The target is a Sel1 repeat family protein from a Gammaproteobacteria bacterium, possibly just one domain of it. The site is a mostly helical surface with a short loop, offering a mix of charged, aliphatic and aromatic side chains.

Target sequence: MQLKALLFLSSISYSLWVTAGLTEREKDDFVYDLSLATQGIMVSQFNTGVNYYLGIGIHRDMEKSVYWHQEASKQGHSKAPFNLALIFARGNEVPKDLKLSMNYLDLAAERGNEEALSFLKQIKENQTDDKELLQSLDELCCPQPLLHQKVYEIEK

The starting design was a helical minibinder of 67 residues: MEERFETPEEARARARELVRQALEVLRRERELVAEAGGGAENSPEYQELMEEFYSIADLIVRVMAAA

Modelled complex:
Amino acid sequence: MQLKALLFLSSISYSLWVTAGLTEREKDDFVYDLSLATQGIMVSQFNTGVNYYLGIGIHRDMEKSVYWHQEASKQGHSKAPFNLALIFARGNEVPKDLKLSMNYLDLAAERGNEEALSFLKQIKENQTDDKELLQSLDELCCPQPLLHQKVYEIEK
Amino acid sequence: MEERFETPEEARARARELVRQALEVLRRERELVAEAGGGAENSPEYQELMEEFYSIADLIVRVMAAA
Repeated sequence: MQLKALLFLSSISYSLWVTAGLTEREKDDFVYDLSLATQGIMVSQFNTGVNYYLGIGIHRDMEKSVYWHQEASKQGHSKAPFNLALIFARGNEVPKDLKLSMNYLDLAAERGNEEALSFLKQIKENQTDDKELLQSLDELCCPQPLLHQKVYEIEK
Repeated sequence: MEERFETPEEARARARELVRQALEVLRRERELVAEAGGGAENSPEYQELMEEFYSIADLIVRVMAAA
């Protein structure tokens, strides 16, 4: 598709898309990621899990976030198990499970996830017990990364 | 509603159909907003479209989990 055609369409409806499009763009992006996720595309399974976690383009739903993060994790995604560790450490809308959280954290570290590696290093250096581990995992999730999520550009 | 599938390919085909339906609901939402302008999101028609969208998204997850 020619860039001129895209720029032309943008200039005609720019103000309409800006004022109403934040939510509409998020829903469109959610459906595109969901479509690819159902086809087994690992990155889109992860993105769909994050969208459910944050309520981007869809209402927030932690059970569905777990489902899609687990699908991405089965395919080797390194950030998906980190997010699963956070979800199970908190127990919001899913049963809290610190042992499962720790297993996912170890898995993320095995796959080179830098946040998981850093957090495990801090735990080992401080010799944290299970209760302090849960609190530390909960604090780690608070500045949730996000955003950078890559709005996937569609060149169709 | 709980659907059963004999193969994972049947579940994926059902999910693809549901994705098309979700895209159509979003297309109808955009038309409604363009026609009504400000305040469209408070209309009963808009609320029905969003309930349909969320319902379709829920069903897609159940379809995939049932495979």

All structures and binding effects here were computed, and none was measured. Each round made one or more replacements in the parent, meaning the best design so far, and was compared with it. A numbered "position" always belongs to the binder.

The first round combined L to S at position 26, R to A at position 30 and I to F at position 60, and the model expected greatly diminished binding. In the parent, the leucine in helix 1 lay against target K27, the arginine formed a salt bridge with target D28, and the isoleucine in helix 3 met target L34. The variant could not be placed reliably on the target. Lost packing, a lost charge pair and added bulk were all plausible causes, but they could not be separated.

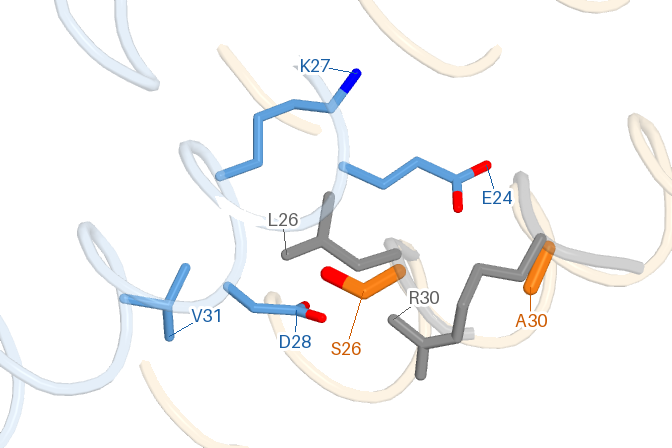
L to S at position 26 and R to A at position 30, laid onto the parent's pose near target E24, K27, D28 and V31, with old side chains gray, new ones orange and target residues blue. Throughout, dashed lines are the polar contacts of just the one model drawn; the text counts only contacts that most of the models share.

Under A to W at position 57, predicted binding was much worse. This helix 3 alanine only grazed target F30, Y52 and I58, and with tryptophan the model found no convincing complex. Light contact need not mean spare room, and the large indole probably did not fit.

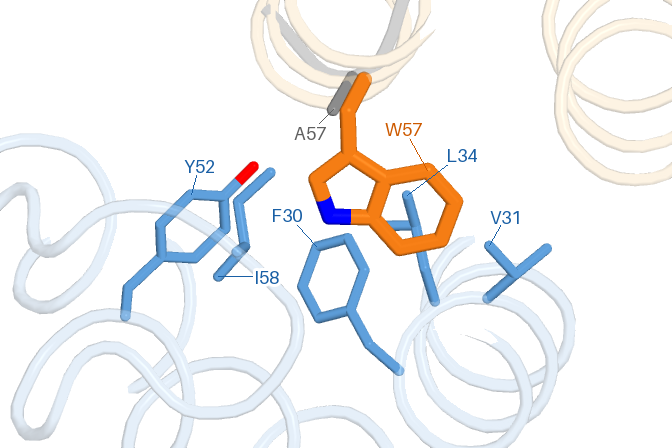
A to W at position 57, laid onto the parent's pose among target F30, V31, L34, Y52 and I58.

Next, R to Y at position 12 probably left the binder holding the target far less tightly. The arginine, in helix 1, had just brushed target T38, yet the tyrosine variant had no dependable binding mode. Such a faint contact does not explain so large a loss.

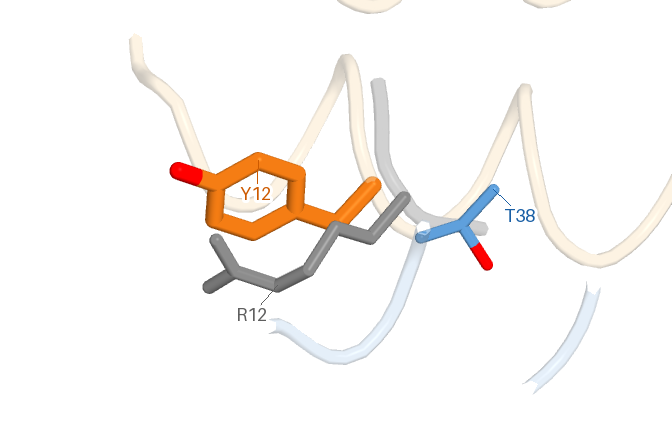
R to Y at position 12, beside target T38.

Per the model, E to T at position 29 impaired recognition of the target. The helix 1 glutamate formed a salt bridge with target K27 while sitting near the like charge of target E24. Threonine hydrogen bonded to E24 instead, as did binder Y46. I would infer that the salt bridge was worth more than the new bonds and the relief from repulsion together.

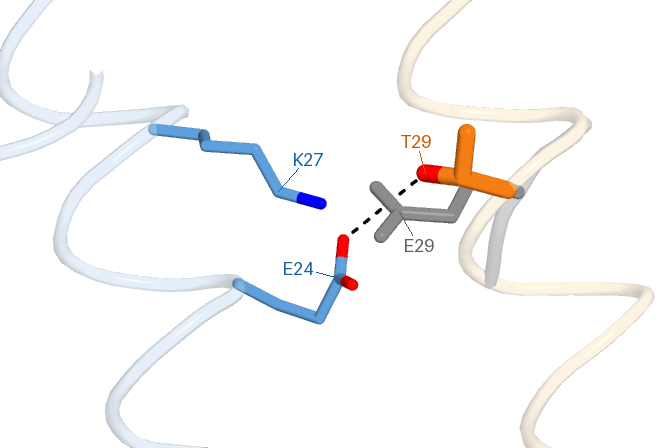
E to T at position 29, with target E24 and K27.

Relative to the parent, A to G at position 65 sharply weakened the predicted association. The alanine rested against target Y67, and the glycine variant could not be docked with any certainty. Glycine removes the methyl group and favors helices much less, so it may have both cost a contact and loosened the end of helix 3.

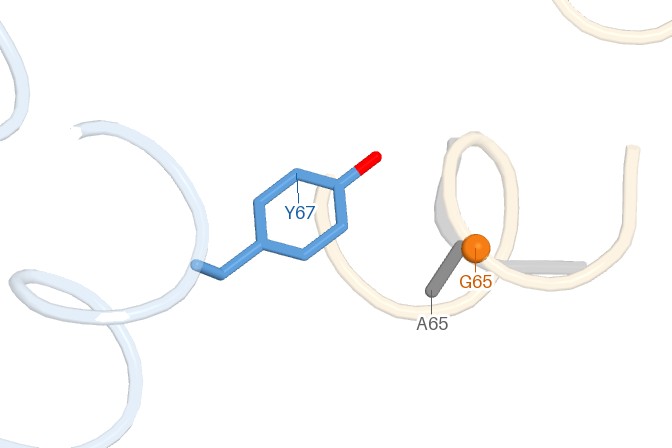
A to G at position 65, next to target Y67.

Computationally, the binder carrying E to R at position 41 bound more favorably than the parent. The glutamate, in helix 2, had no lasting contact with the target, whereas arginine reached target A20. Its positive charge probably also suited nearby target E24, with which it formed a salt bridge in a later model. This variant became the parent.

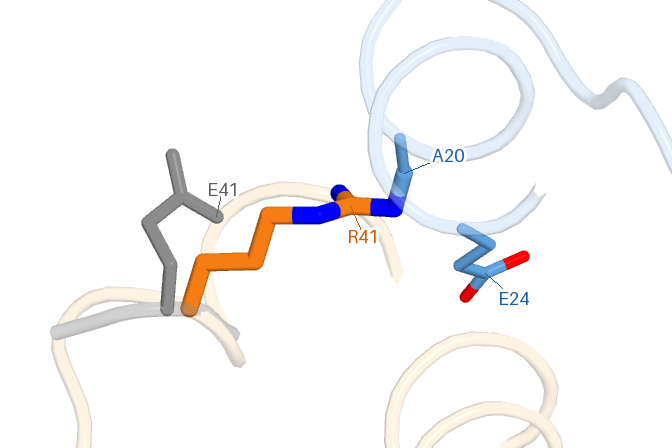
E to R at position 41, with target A20 and E24.

Given F to Y at position 53, the model expected improved binding. The helix 3 phenylalanine sat against target K27, F30 and V31. Tyrosine kept K27 and V31, exchanged F30 for target I58, and hydrogen bonded to the backbone of target G57. The ring apparently went on covering the nonpolar surface while the added hydroxyl found a partner in the loop. This replacement was carried forward too.

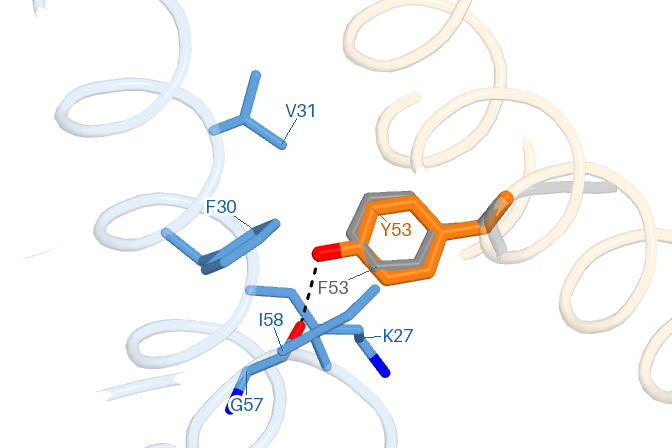
F to Y at position 53, with target K27, F30, V31, G57 and I58.

Under L to E at position 23, Y to D at position 54 and V to N at position 61, made together, predicted binding was better. The first two gave up packing: position 23 now only skimmed target V31, and position 54 only skimmed target I58 and H59. At position 61, valine had leaned on target K64, Y67 and W68, while asparagine lay against target Y52 and K64 and hydrogen bonded to Y52 and W68.

Binder A65 also lost its contact with target Y67, and binder D58 was no longer close to the like charge of target D61. An amide suits the polar groups of tyrosine and tryptophan, so the asparagine is an attractive explanation, but it was never tested alone. All three replacements went into the new parent.

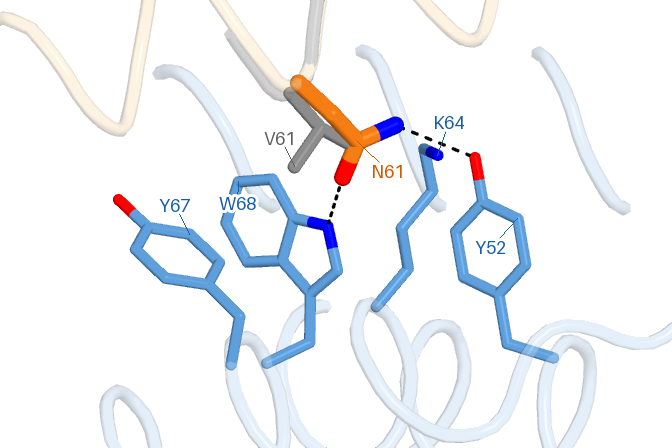
V to N at position 61, with target Y52, K64, Y67 and W68.

The following round brought E to R at position 29, D to E at position 58 and M to F at position 64, which probably left the binder attached far less tightly. Arginine traded the salt bridge to target K27 for one to target D28 and lay against target E24. The longer acid at position 58 lost the aspartate's salt bridge to target K64. Phenylalanine kept target Y67 and W68 and gained K64, but lost the methionine's contact with target T38 and its backbone hydrogen bond to Y67.

The whole binder shifted, gaining a few contacts but separating binder A15 from target T38 and binder Y53 from target I58. No single replacement could be blamed.

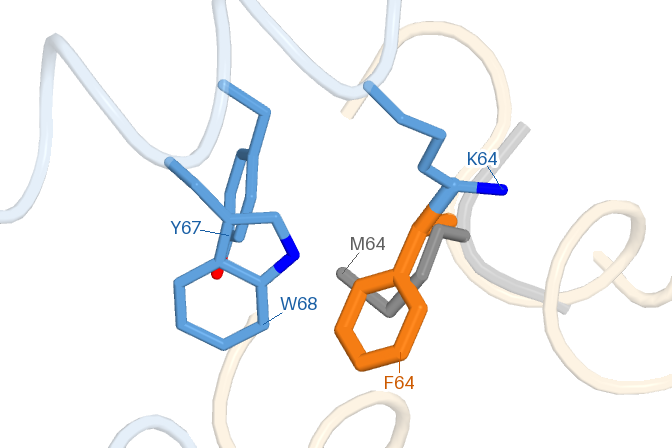
M to F at position 64, with the old binder laid onto the new pose near target K64, Y67 and W68.

Per the model, D to F at position 58 severely impaired recognition. The helix 3 aspartate had both nestled against target K64 and paired with its charge, while phenylalanine hardly reached it. Either the missing salt bridge or a bulky nonpolar ring in a polar spot could have been responsible.

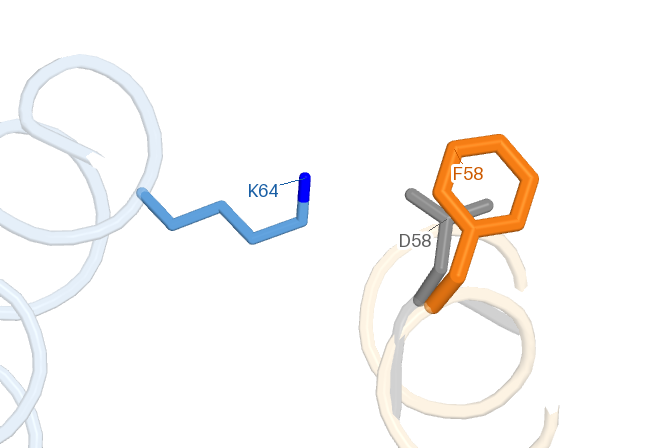
D to F at position 58, beside target K64.

Relative to the parent, E to A at position 23 weakened the computed association. The helix 1 glutamate had only a marginal contact with target V31 and alanine had no persistent one, although binder Y46 gained a hydrogen bond to target K27. These contacts explain little, though a longer side chain or a negative charge may have helped here.

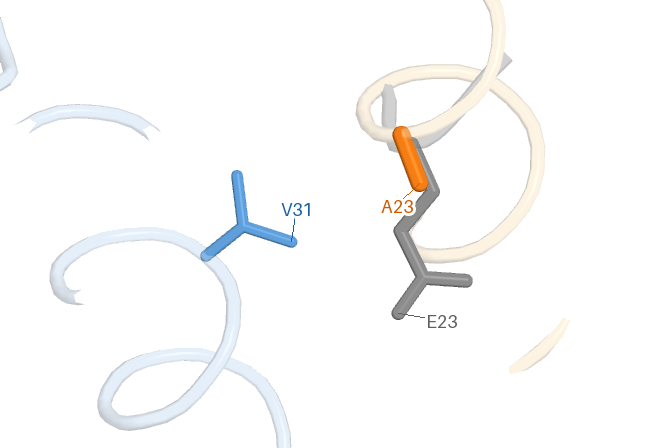
E to A at position 23, near target V31.

Computationally, the binder carrying M to S at position 64 bound far less favorably than the parent. Near the end of helix 3, methionine spanned target T38, Y67 and W68. Serine kept the backbone hydrogen bond to Y67 and still touched both rings, and binder A65 regained Y67, but the contact with T38 was gone. This suggests that the long nonpolar side chain mattered, and that the backbone bond could not make up for it.

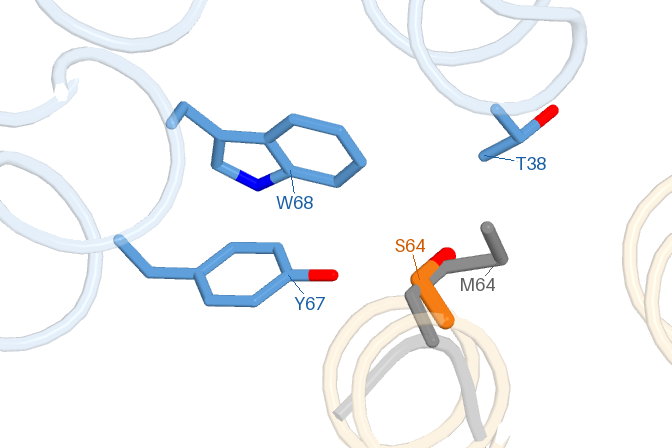
M to S at position 64, with target T38, Y67 and W68.

Given D to I at position 58, the model expected greatly diminished binding. The aspartate's pairing with target K64 was no longer possible, and no trustworthy complex emerged. Like phenylalanine, isoleucine put a sizeable hydrophobic group beside a lysine.

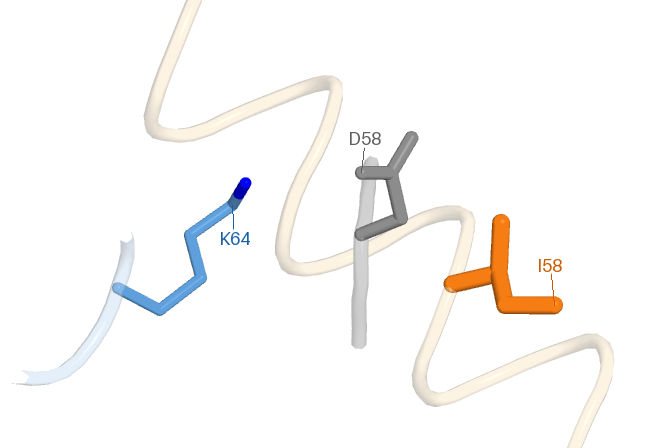
D to I at position 58, beside target K64.

Under D to S at position 58, predicted binding was essentially unaffected, and the parent stayed. Serine made only glancing contact with target K64 and could not form a salt bridge. The charge pair therefore seemed dispensable, and the losses with phenylalanine and isoleucine more likely came from their bulk or nonpolar character.

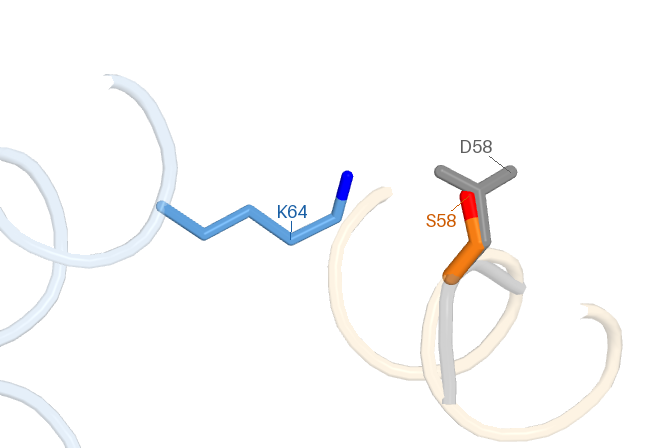
D to S at position 58, beside target K64.

Together, A to I at position 15, D to T at position 58 and M to T at position 64 probably left the binder gripping the target much less tightly. Isoleucine, in helix 1, added target L34 to the alanine's contact with target T38. Position 58 lost its hold on target K64, and position 64 lost target T38, Y67 and W68, merely grazing K64.

The binder moved, making new contacts through helix 1 while binder M50, Y53 and N61 each lost one. The outcome agreed with the earlier cost of shortening the methionine, though the other two replacements may have contributed.

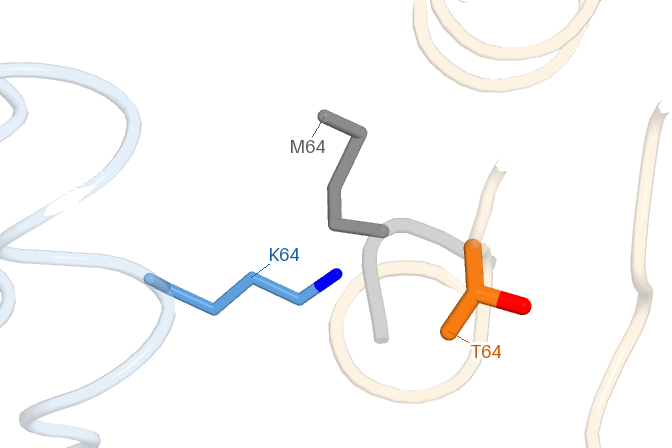
M to T at position 64, with the old binder laid onto the new pose near target K64.

Per the model, L to F at position 26 badly impaired recognition. Leucine had fitted against target K27, and with phenylalanine the binder's placement became uncertain. Both are hydrophobic, so the larger, rigid ring was probably the wrong shape for this spot.

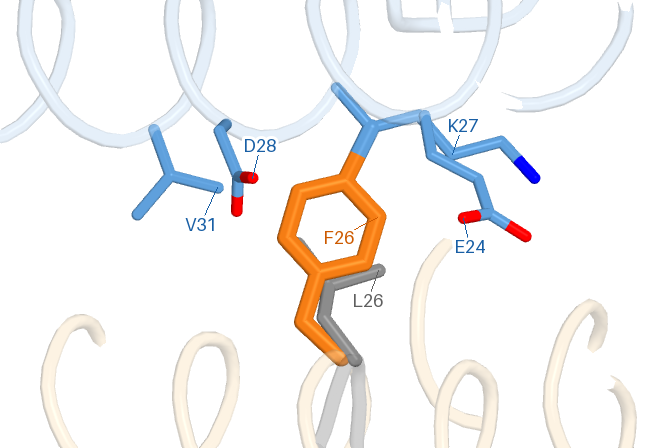
L to F at position 26, laid onto the parent's pose near target E24, K27, D28 and V31.

Relative to the parent, D to Q at position 54 did not appreciably alter the predicted association. The helix 3 aspartate scarcely met target I58 and H59, whereas glutamine lay against both and hydrogen bonded to the H59 backbone. The added contacts brought no clear gain, perhaps because fixing a flexible polar side chain in place costs about as much as it returns. The parent was kept.

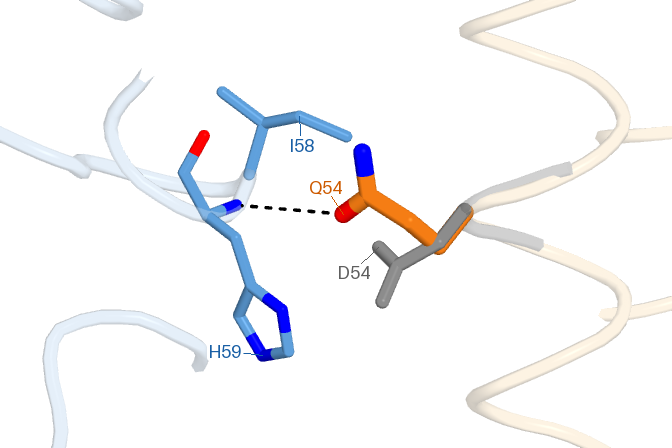
D to Q at position 54, with target I58 and H59.

The best design overall came from the eighth round and carried E23, R41, Y53, D54 and N61 as its changes from the start. It was predicted to bind far better than the starting design, with a confidently modelled interface.

Final sequence: MEERFETPEEARARARELVRQAEEVLRRERELVAEAGGGARNSPEYQELMEEYDSIADLINRVMAAA

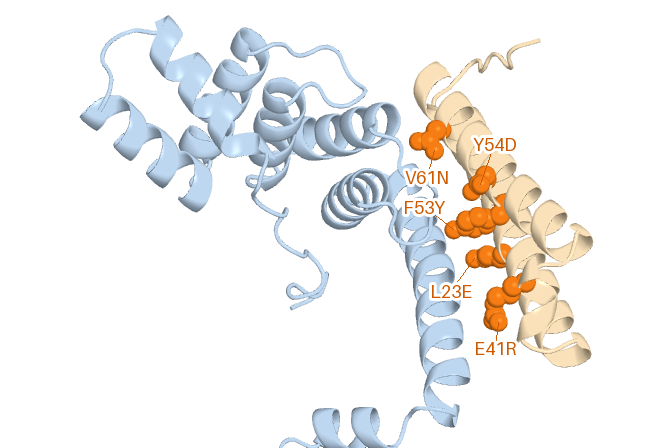
The whole final complex, with the target pale blue, the binder pale orange and the side chains that differ from the start as orange spheres.

For this target, the predictions favor an interface carried by helices 1 and 3. In helix 3, that means tyrosine at position 53, covering target V31 and bonding to the G57 backbone, and a long, flexible nonpolar residue like methionine at position 64, spanning target T38, Y67 and W68. Asparagine at position 61 suits target Y52 and W68, although its benefit was seen only in combination. Around target E24 and K27, the predictions favor leucine at position 26, glutamate at position 29 and, from helix 2, arginine at position 41.

Position 58 appears to want a small polar residue, either aspartate or serine, and position 54 accepts aspartate or glutamine. The modelled losses argue against large rings at positions 12, 26 and 57, bulky hydrophobic residues at 58, alanine at 23, a short side chain at 64 and glycine at 65.